Mutations in a minibinder against a Streptomyces recombinase domain protein

The target is a resolvase/invertase-type recombinase catalytic domain-containing protein from Streptomyces.

Target sequence: MFGYMRLAASDDPDENETIQRELATYATREGFELERLFIERLDARDESAFFALVDALKTADVKNVIVPSLWHFARLPGLQAAMRDHIERELGARLWVIQSTVAQLKGAVS

Starting binder: MSELSDKEVEELIEFLKSLLKTYDFSEEEREDIKEDIKFIKKAPKEMDKVLKRALKRLKKELNQ

Backbone model:
């Protein structure tokens, strides 16, 4: 299983570390190992991490991708959907999404 | 940085910049859209298919 996340522009580096642990924990719980994590650093002059993920899916025997939420692909609905379709339909990989937006209410329920 | 491979990327970037100018987004939404523009600028030529689909979807939604 490969992972993908967009590095937050926020001043909270602890959140990024927490997200990486959540991805690894979720993968292990579902019976996978998180073999590679592709991190998009939009302020860096490095290569597109999404393209590196796409290239890795074409050449590796890996058909599962995990993201923290679809917001990590893109904010714009059209771009987000195009990126998702490329992974699922063009590459034939399964996409796993951790829905972190619901977790904010768990503390109030217990 | 091929000029031929950049035309559709430039069109998408200009479209997004025009959206930021036309609509009253929140500060968070503006930052997210600016981050998407940075992503698009980093996209290699091999990502043109994905970007073409994204632009087509966005234009269709606004024209409907």
């Amino acid at each position: 299983m490969f992972g993908y996340m967009r590095l937050a522009a926020s001043d909270d580096p602890d959140e990024n570390e927490t997200i990486q642990r959540e991805l690894a924990t979720y993968a292990t719980r579902e019976g996978f190992e998180l073999e590679r994590l592709f991190i998009e650093r939009l302020d860096a002059r490095d290569e597109s991490a999404f393209f590196a993920l796409v290239d890795a899916l074409k050449t590796a025997d890996v058909k599962n991708v995990i993201v923290p939420s679809l917001w990590h692909f893109a904010r714009l609905p059209g771009l987000q959907a195009a990126m998702r379709d490329h992974i699922e339909r063009e590459l034939g990989a399964r996409l796993w999404v951790i829905q972190s937006t619901v977790a904010q209410l768990k503390g109030a329920v217990s | 940085m091929s000029e031929l491979s950049d035309k559709e990327v430039e069109e998408l970037i200009e479209f997004l910049k025009s959206l930021l100018k036309t609509y009253d987004f929140s500060e968070e939404e503006r930052e997210d859209i600016k981050e998407d523009i940075k992503f698009i600028k980093k996209a290699p030529k091999e990502m043109d298919k994905v970007l073409k689909r994204a632009l087509k979807r966005l234009k269709k939604e606004l024209n409907q």

All structures and binding effects here are computed, not measured, so however plausible, they remain predictions.

Trial 1. With Asp32Glu, the binder is predicted to bind about as before. This helix 2 residue still lies against target Arg75 but loses its salt bridge to it, which suggests that the bridge matters little. The starting design remains the running best.

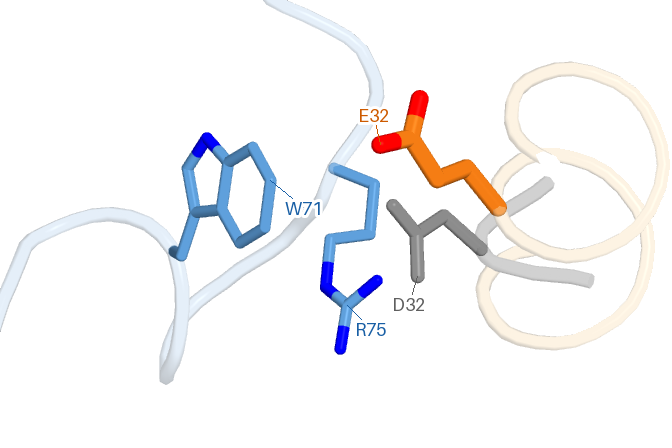
Asp32Glu near target Trp71 and Arg75, with the old side chain gray, the new one orange and target residues blue. Throughout, dashed lines are the polar contacts of just the one model drawn; the description keeps to bonds found in a majority of the models.

Trial 2. The predicted effect of Asp36Val + Phe39Ala + Arg53Gln on binding is a large reduction. In helix 2, binder Asp36 pairs with target Arg6 and hydrogen-bonds to the backbone of target Arg75 and Leu76, which valine cannot do. Alanine gives up the ring that touches target Phe50, Leu79 and Met83, and glutamine cannot keep helix 3's salt bridge to target Glu90. The variant has no reliable placement, and the three effects cannot be separated.

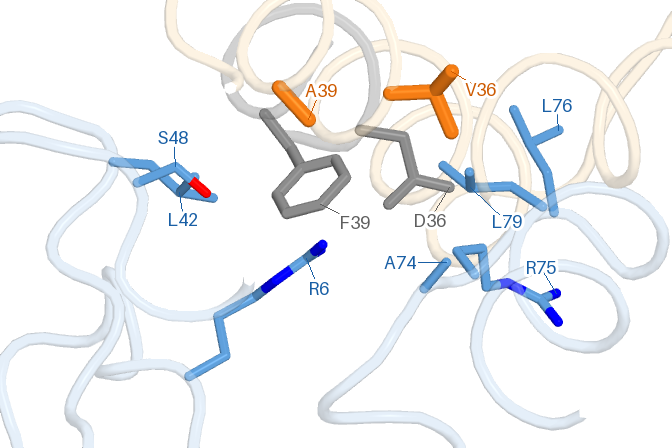
Asp36Val + Phe39Ala, overlaid on the earlier pose, near target Arg6, Arg75, Leu76 and Leu79.

Trial 3. Glu29Asp + Arg57Tyr + Leu58Arg is flagged for a predicted affinity loss. Binder Asp29 gains a salt bridge to target Arg75. In helix 3, however, Tyr57 reduces the salt bridge with target Asp85 to a hydrogen bond, and Arg58 gives up leucine's contact with target Gly78. Binder Lys42 also loses target Asp46. These losses probably outweigh the gain.

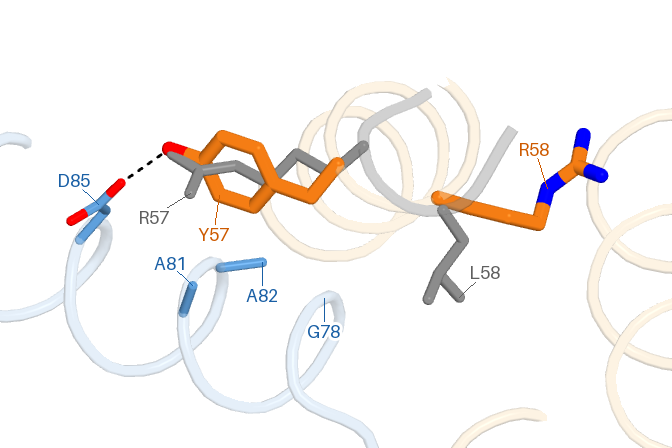
Arg57Tyr + Leu58Arg near target Gly78, Ala81, Ala82 and Asp85.

Trial 4. For Glu31Phe + Glu35Arg + Glu46Arg, the computed change in binding is a decrease. Binder Phe31 reaches target Ala9 and Leu42, and binder Arg46 pairs with target Asp55. But Arg35 brings positive charge close to target Arg6, a likely repulsion, and binder Lys38 and Lys42 lose their bridges to target Asp43 and Glu40, respectively.

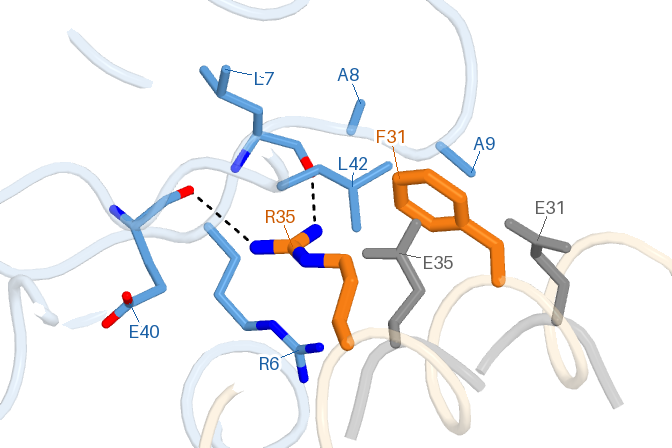
Glu35Arg + Glu31Phe near target Arg6, Ala9, Glu40 and Leu42.

Trial 5. It seems that Glu35His + Phe39Trp + Ile40Phe, placed in the running best, is strongly unfavorable to predicted binding. The original helix 2 residues rest on target Leu42, Phe50, Leu79 and Met83. Three bulky rings may crowd this surface, but the model finds no dependable binding mode to check that against.

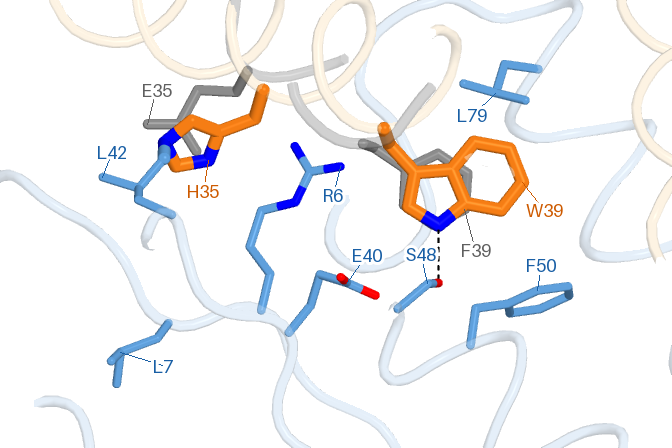
Phe39Trp + Glu35His near target Arg6, Leu42, Phe50 and Leu79.

Trial 6. Here Ile33Tyr + Glu35Ser + Phe39Gly is examined, and modelled binding is essentially unaffected. Gly39 loses all of phenylalanine's steady contacts, while Tyr33 settles against target Arg75 and Leu76 and Ser35 moves from target Leu42 to Arg6. Binder Asp32 adds a backbone hydrogen bond with target Arg6. The new contacts may compensate, so the ring at 39 is dispensable in at least this combination. The starting design stays.

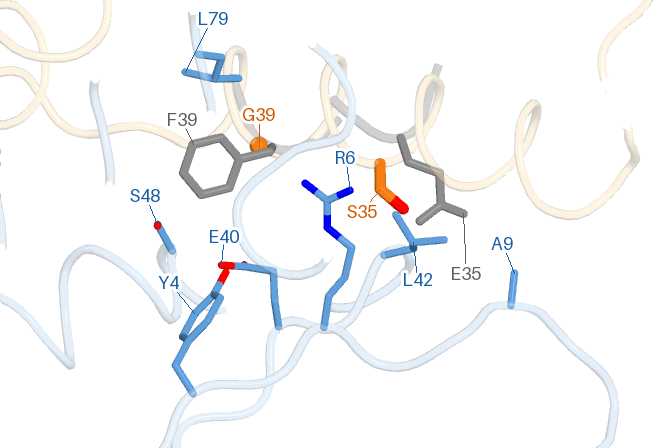
Phe39Gly + Glu35Ser near target Arg6, Glu40, Leu42 and Leu79.

Trial 7. With Glu35Asp + Phe39Trp + Glu46Val, the binder is expected to bind less avidly. Binder Asp35 and Val46 still touch target Leu42 and Phe51, respectively. Trp39 keeps phenylalanine's contacts and adds hydrogen bonds to target Glu40 and Ser48. The one loss, binder Lys42's bridge to target Asp46, may contribute, but the contacts explain the decline poorly.

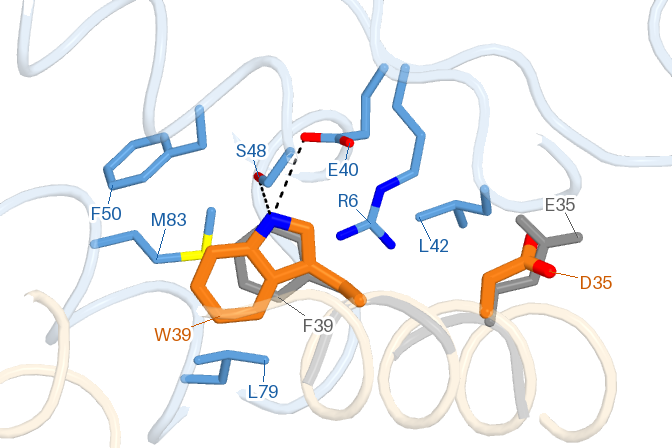
Phe39Trp + Glu35Asp near target Glu40, Leu42, Ser48 and Phe50.

Trial 8. The predicted effect of Ala43Gln, judged against the running best, is an improvement. In the loop between binder helices 2 and 3, alanine makes no lasting contact, whereas glutamine's longer, polar side chain hydrogen-bonds to target Ser48. Binder Lys42, Met47 and Arg57 also pick up target Ser48, Val54 and Ala82, respectively, suggesting a snugger fit. This becomes the running best.

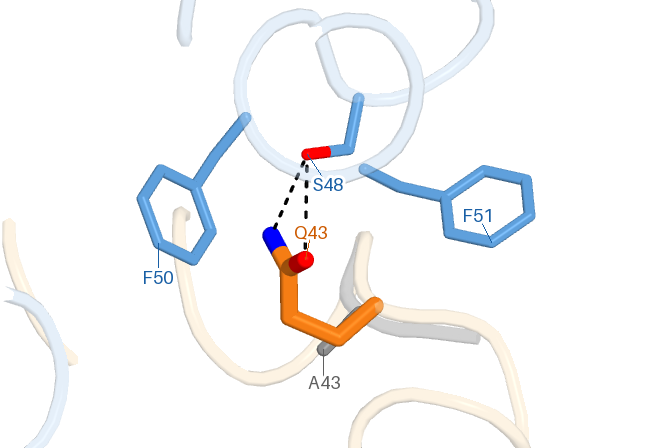
Ala43Gln near target Ser48, Phe50 and Phe51.

Trial 9. Asp36Ile + Phe39Leu + Lys49Thr is flagged for a large predicted affinity loss, with no trustworthy complex. Isoleucine cannot make binder Asp36's polar bonds, leucine replaces the ring at 39, and threonine removes a helix 3 salt bridge to target Glu90. Since even glycine is tolerated at 39 in trial 6, Asp36 is the stronger suspect, though it is not isolated here.

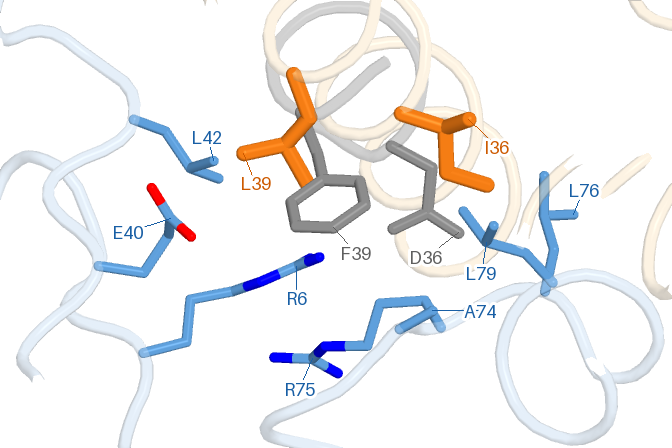
Phe39Leu + Asp36Ile, overlaid on the earlier pose, near target Arg6, Arg75, Leu76 and Leu79.

Trial 10. For Lys42Glu + Arg57Lys + Glu61Asp, the computed change in binding is a steep decrease, and the binder's position becomes uncertain. Binder Lys42 bridges target Glu40 and Asp46, so glutamate there would face two like charges. That is a plausible cause, since the other mutations conserve charge, although Lys57 may not reproduce arginine's hold on target Asp85.

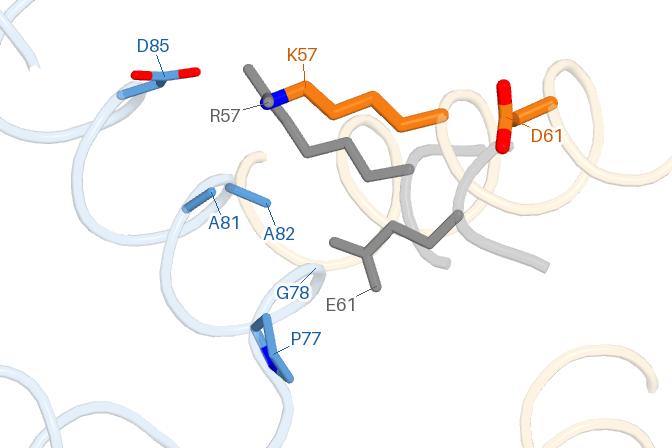
Arg57Lys + Glu61Asp, overlaid on the earlier pose, near target Pro77, Gly78 and Asp85.

Trial 11. Glu35Tyr, placed in the running best, seems unfavorable to predicted binding. The ring touches target Arg6 as well as Leu42, but binder Lys38 and Lys42 lose their bridges to target Asp43 and Asp46. The added bulk may disturb these neighboring charge pairs.

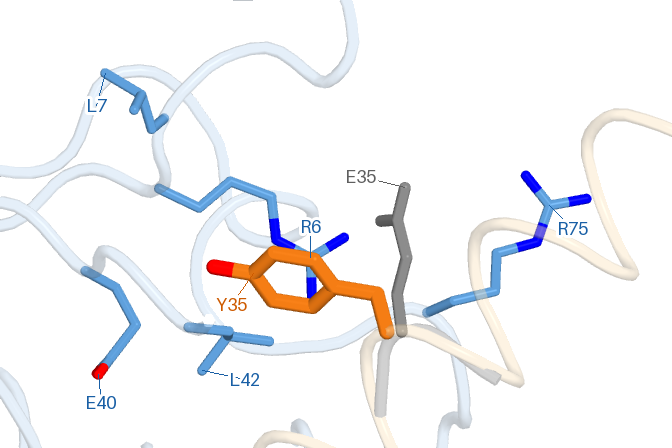
Glu35Tyr near target Arg6, Glu40 and Leu42.

Trial 12. Here Met1Ser + Glu3Pro + Arg53Glu is examined, and modelled binding is enhanced. Binder positions 1 and 3 have no steady target contact before or after. In helix 3, Glu53 gives up the salt bridge to target Glu90 and rests on target Ala82. That bridge appears expendable, but the contacts do not explain the gain or assign it to one mutation. All three join the running best.

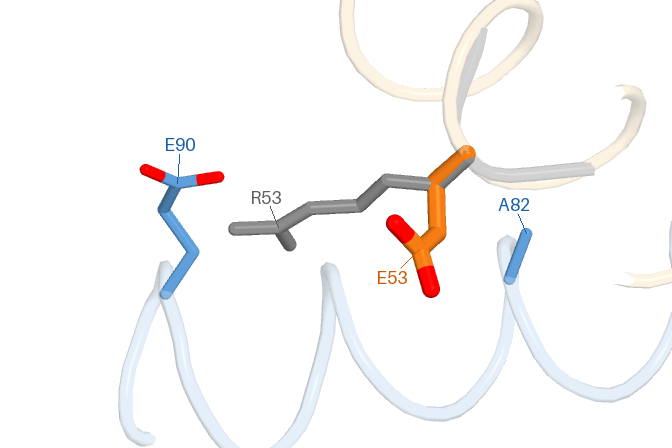
Arg53Glu near target Ala82 and Glu90.

Trial 13. With Asp36Glu, the binder is predicted to bind less tightly. Glutamate keeps the bridge to target Arg6 and the hydrogen bond to the target Arg75 backbone, but loses the one to Leu76. Binder residues 36 and 40 also both lose target Leu79. With charge unchanged, the extra methylene is the likely problem: this site appears to suit aspartate's shorter reach.

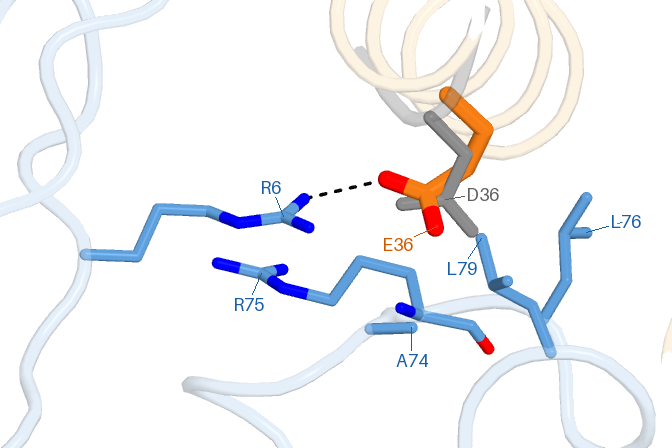
Asp36Glu near target Arg6, Ala74, Arg75, Leu76 and Leu79.

Trial 14. The predicted effect of Glu61Arg on binding is neutral. Near the end of binder helix 3, glutamate only grazes target Pro77 and Gly78, while arginine lies against Pro77. Neither forms a salt bridge with the target, which may be why charge matters little here. Glu61 stays.

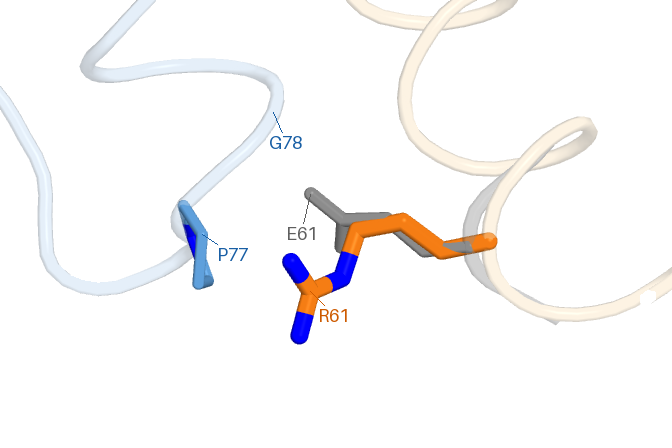
Glu61Arg near target Pro77 and Gly78.

Trial 15. Val9Ala + Glu10Lys + Glu28Lys is flagged for a predicted affinity gain. Binder positions 9 and 10, in helix 1, make no steady target contact in either form. Lys28, in helix 2, puts a like charge near target Arg75, which would ordinarily be unfavorable. The contacts leave this gain unexplained. All three mutations are carried forward.

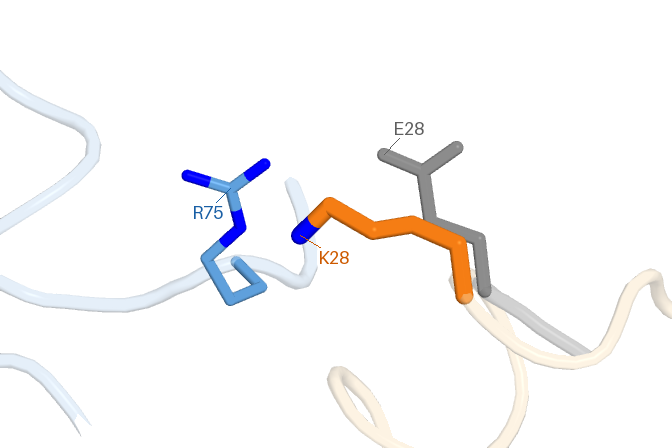
Glu28Lys near target Arg75.

Trial 16. For Leu58Ile, the computed change in binding is negligible. Both hydrophobic side chains reach from binder helix 3 to target Gly78, so their branching seems unimportant. Leu58 stays.

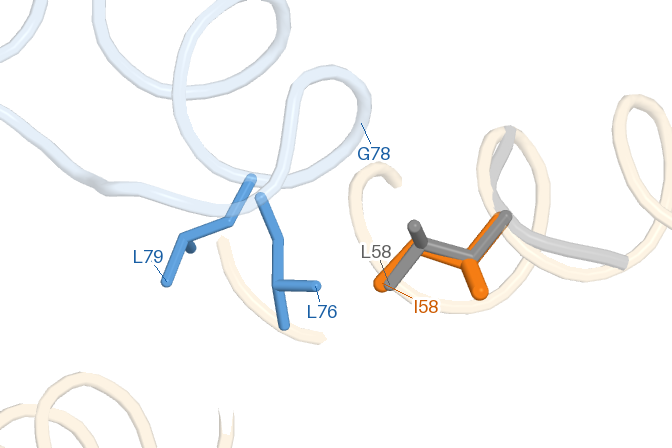
Leu58Ile near target Leu76, Gly78 and Leu79.

Trial 17. It seems that Asp36His + Lys42Trp + Gln43Lys is highly unfavorable to predicted binding, and no convincing complex emerges. The mutations replace the binder's acid facing target Arg6, its base facing target Glu40 and Asp46, and its hydrogen-bond partner for target Ser48. Any of these could contribute.

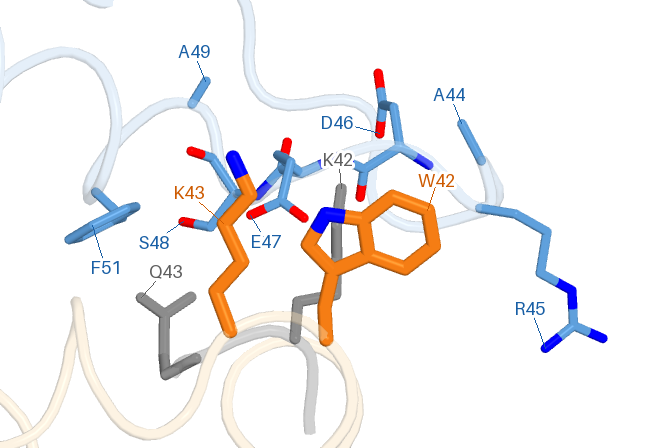
Lys42Trp + Gln43Lys, overlaid on the earlier pose, near target Asp46, Glu47 and Ser48.

Trial 18. Here Glu27Lys is examined, and modelled binding is about the same. This helix 2 position makes no steady target contact with either charge, which fits the outcome. Glu27 stays.

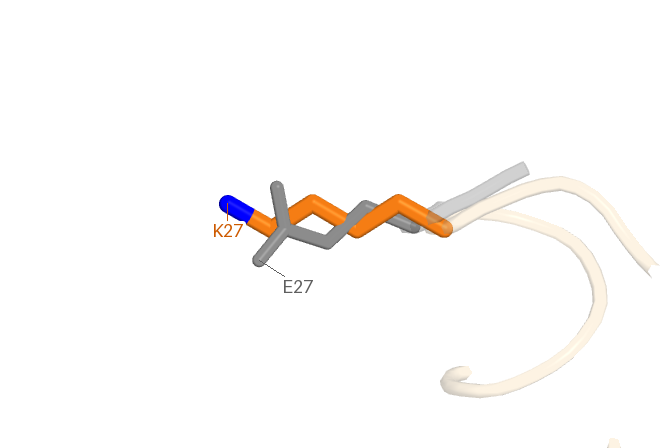
Glu27Lys, with no target residue close enough to draw.

Trial 19. With Leu62Val, the binder is expected to bind much as before. Neither side chain engages the target from the end of helix 3. Binder Glu61 gains a hydrogen bond to the target Gly78 backbone, with no evident benefit. Leu62 stays.

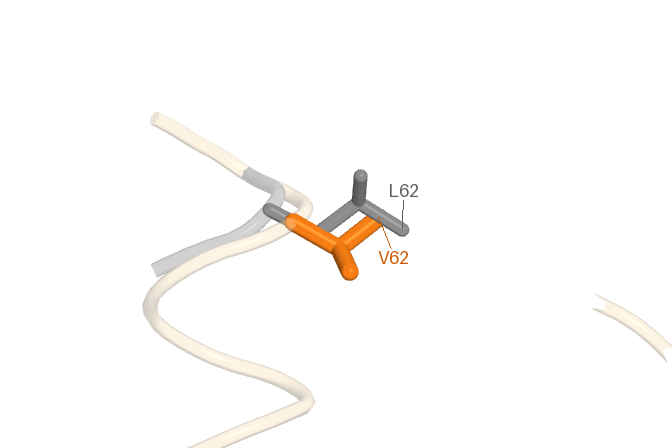
Leu62Val, with no target residue close enough to draw.

The overall best is the design from trial 15, carrying Met1Ser + Glu3Pro + Val9Ala + Glu10Lys + Glu28Lys + Ala43Gln + Arg53Glu. It is predicted to bind far better than the starting design, with a confidently modelled interface.

Final binder: SSPLSDKEAKELIEFLKSLLKTYDFSEKEREDIKEDIKFIKKQPKEMDKVLKEALKRLKKELNQ

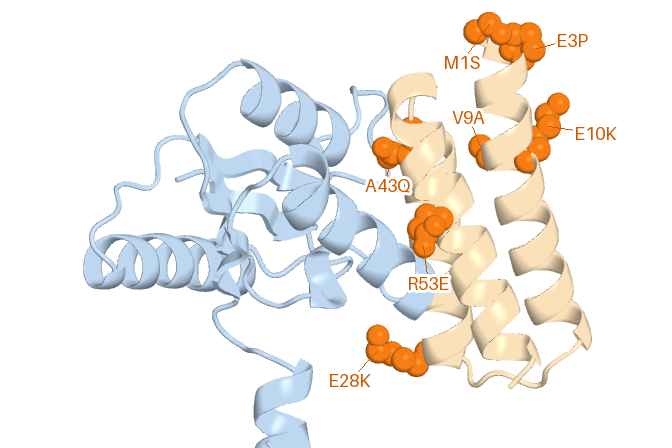
The final complex, with the target pale blue, the binder pale orange and side chains that differ from the start as orange spheres.

Against this target, the predictions favor a binder with well-placed polar groups around a hydrophobic patch. Binder position 36 is best as aspartate, pairing with target Arg6 and accepting hydrogen bonds from the Arg75 and Leu76 backbone; even glutamate does worse. Lysines at binder 38 and 42 suit the target's acidic Glu40, Asp43 and Asp46, and every variant that loses a Lys42 bridge fares worse. Glutamine at binder 43, reaching target Ser48, is the only individually demonstrated predicted gain.

Binder Phe39, Ile40, Pro44, Met47, Val50 and Ala54 cover the patch formed by target Phe50, Phe51, Leu79 and Met83, while binder Arg57 pairs with target Asp85. Nonpolar side chains on the patch and arginine at 57 are reasonable to keep, though none is tested alone and Phe39 can be lost in one combination. Binder positions 27, 32, 58, 61 and 62 tolerate the substitutions tried. The predictions argue against replacing Asp36, removing the positive charge at 42, or putting a bulky or positive side chain at 35, and added contacts alone do not ensure better predicted binding.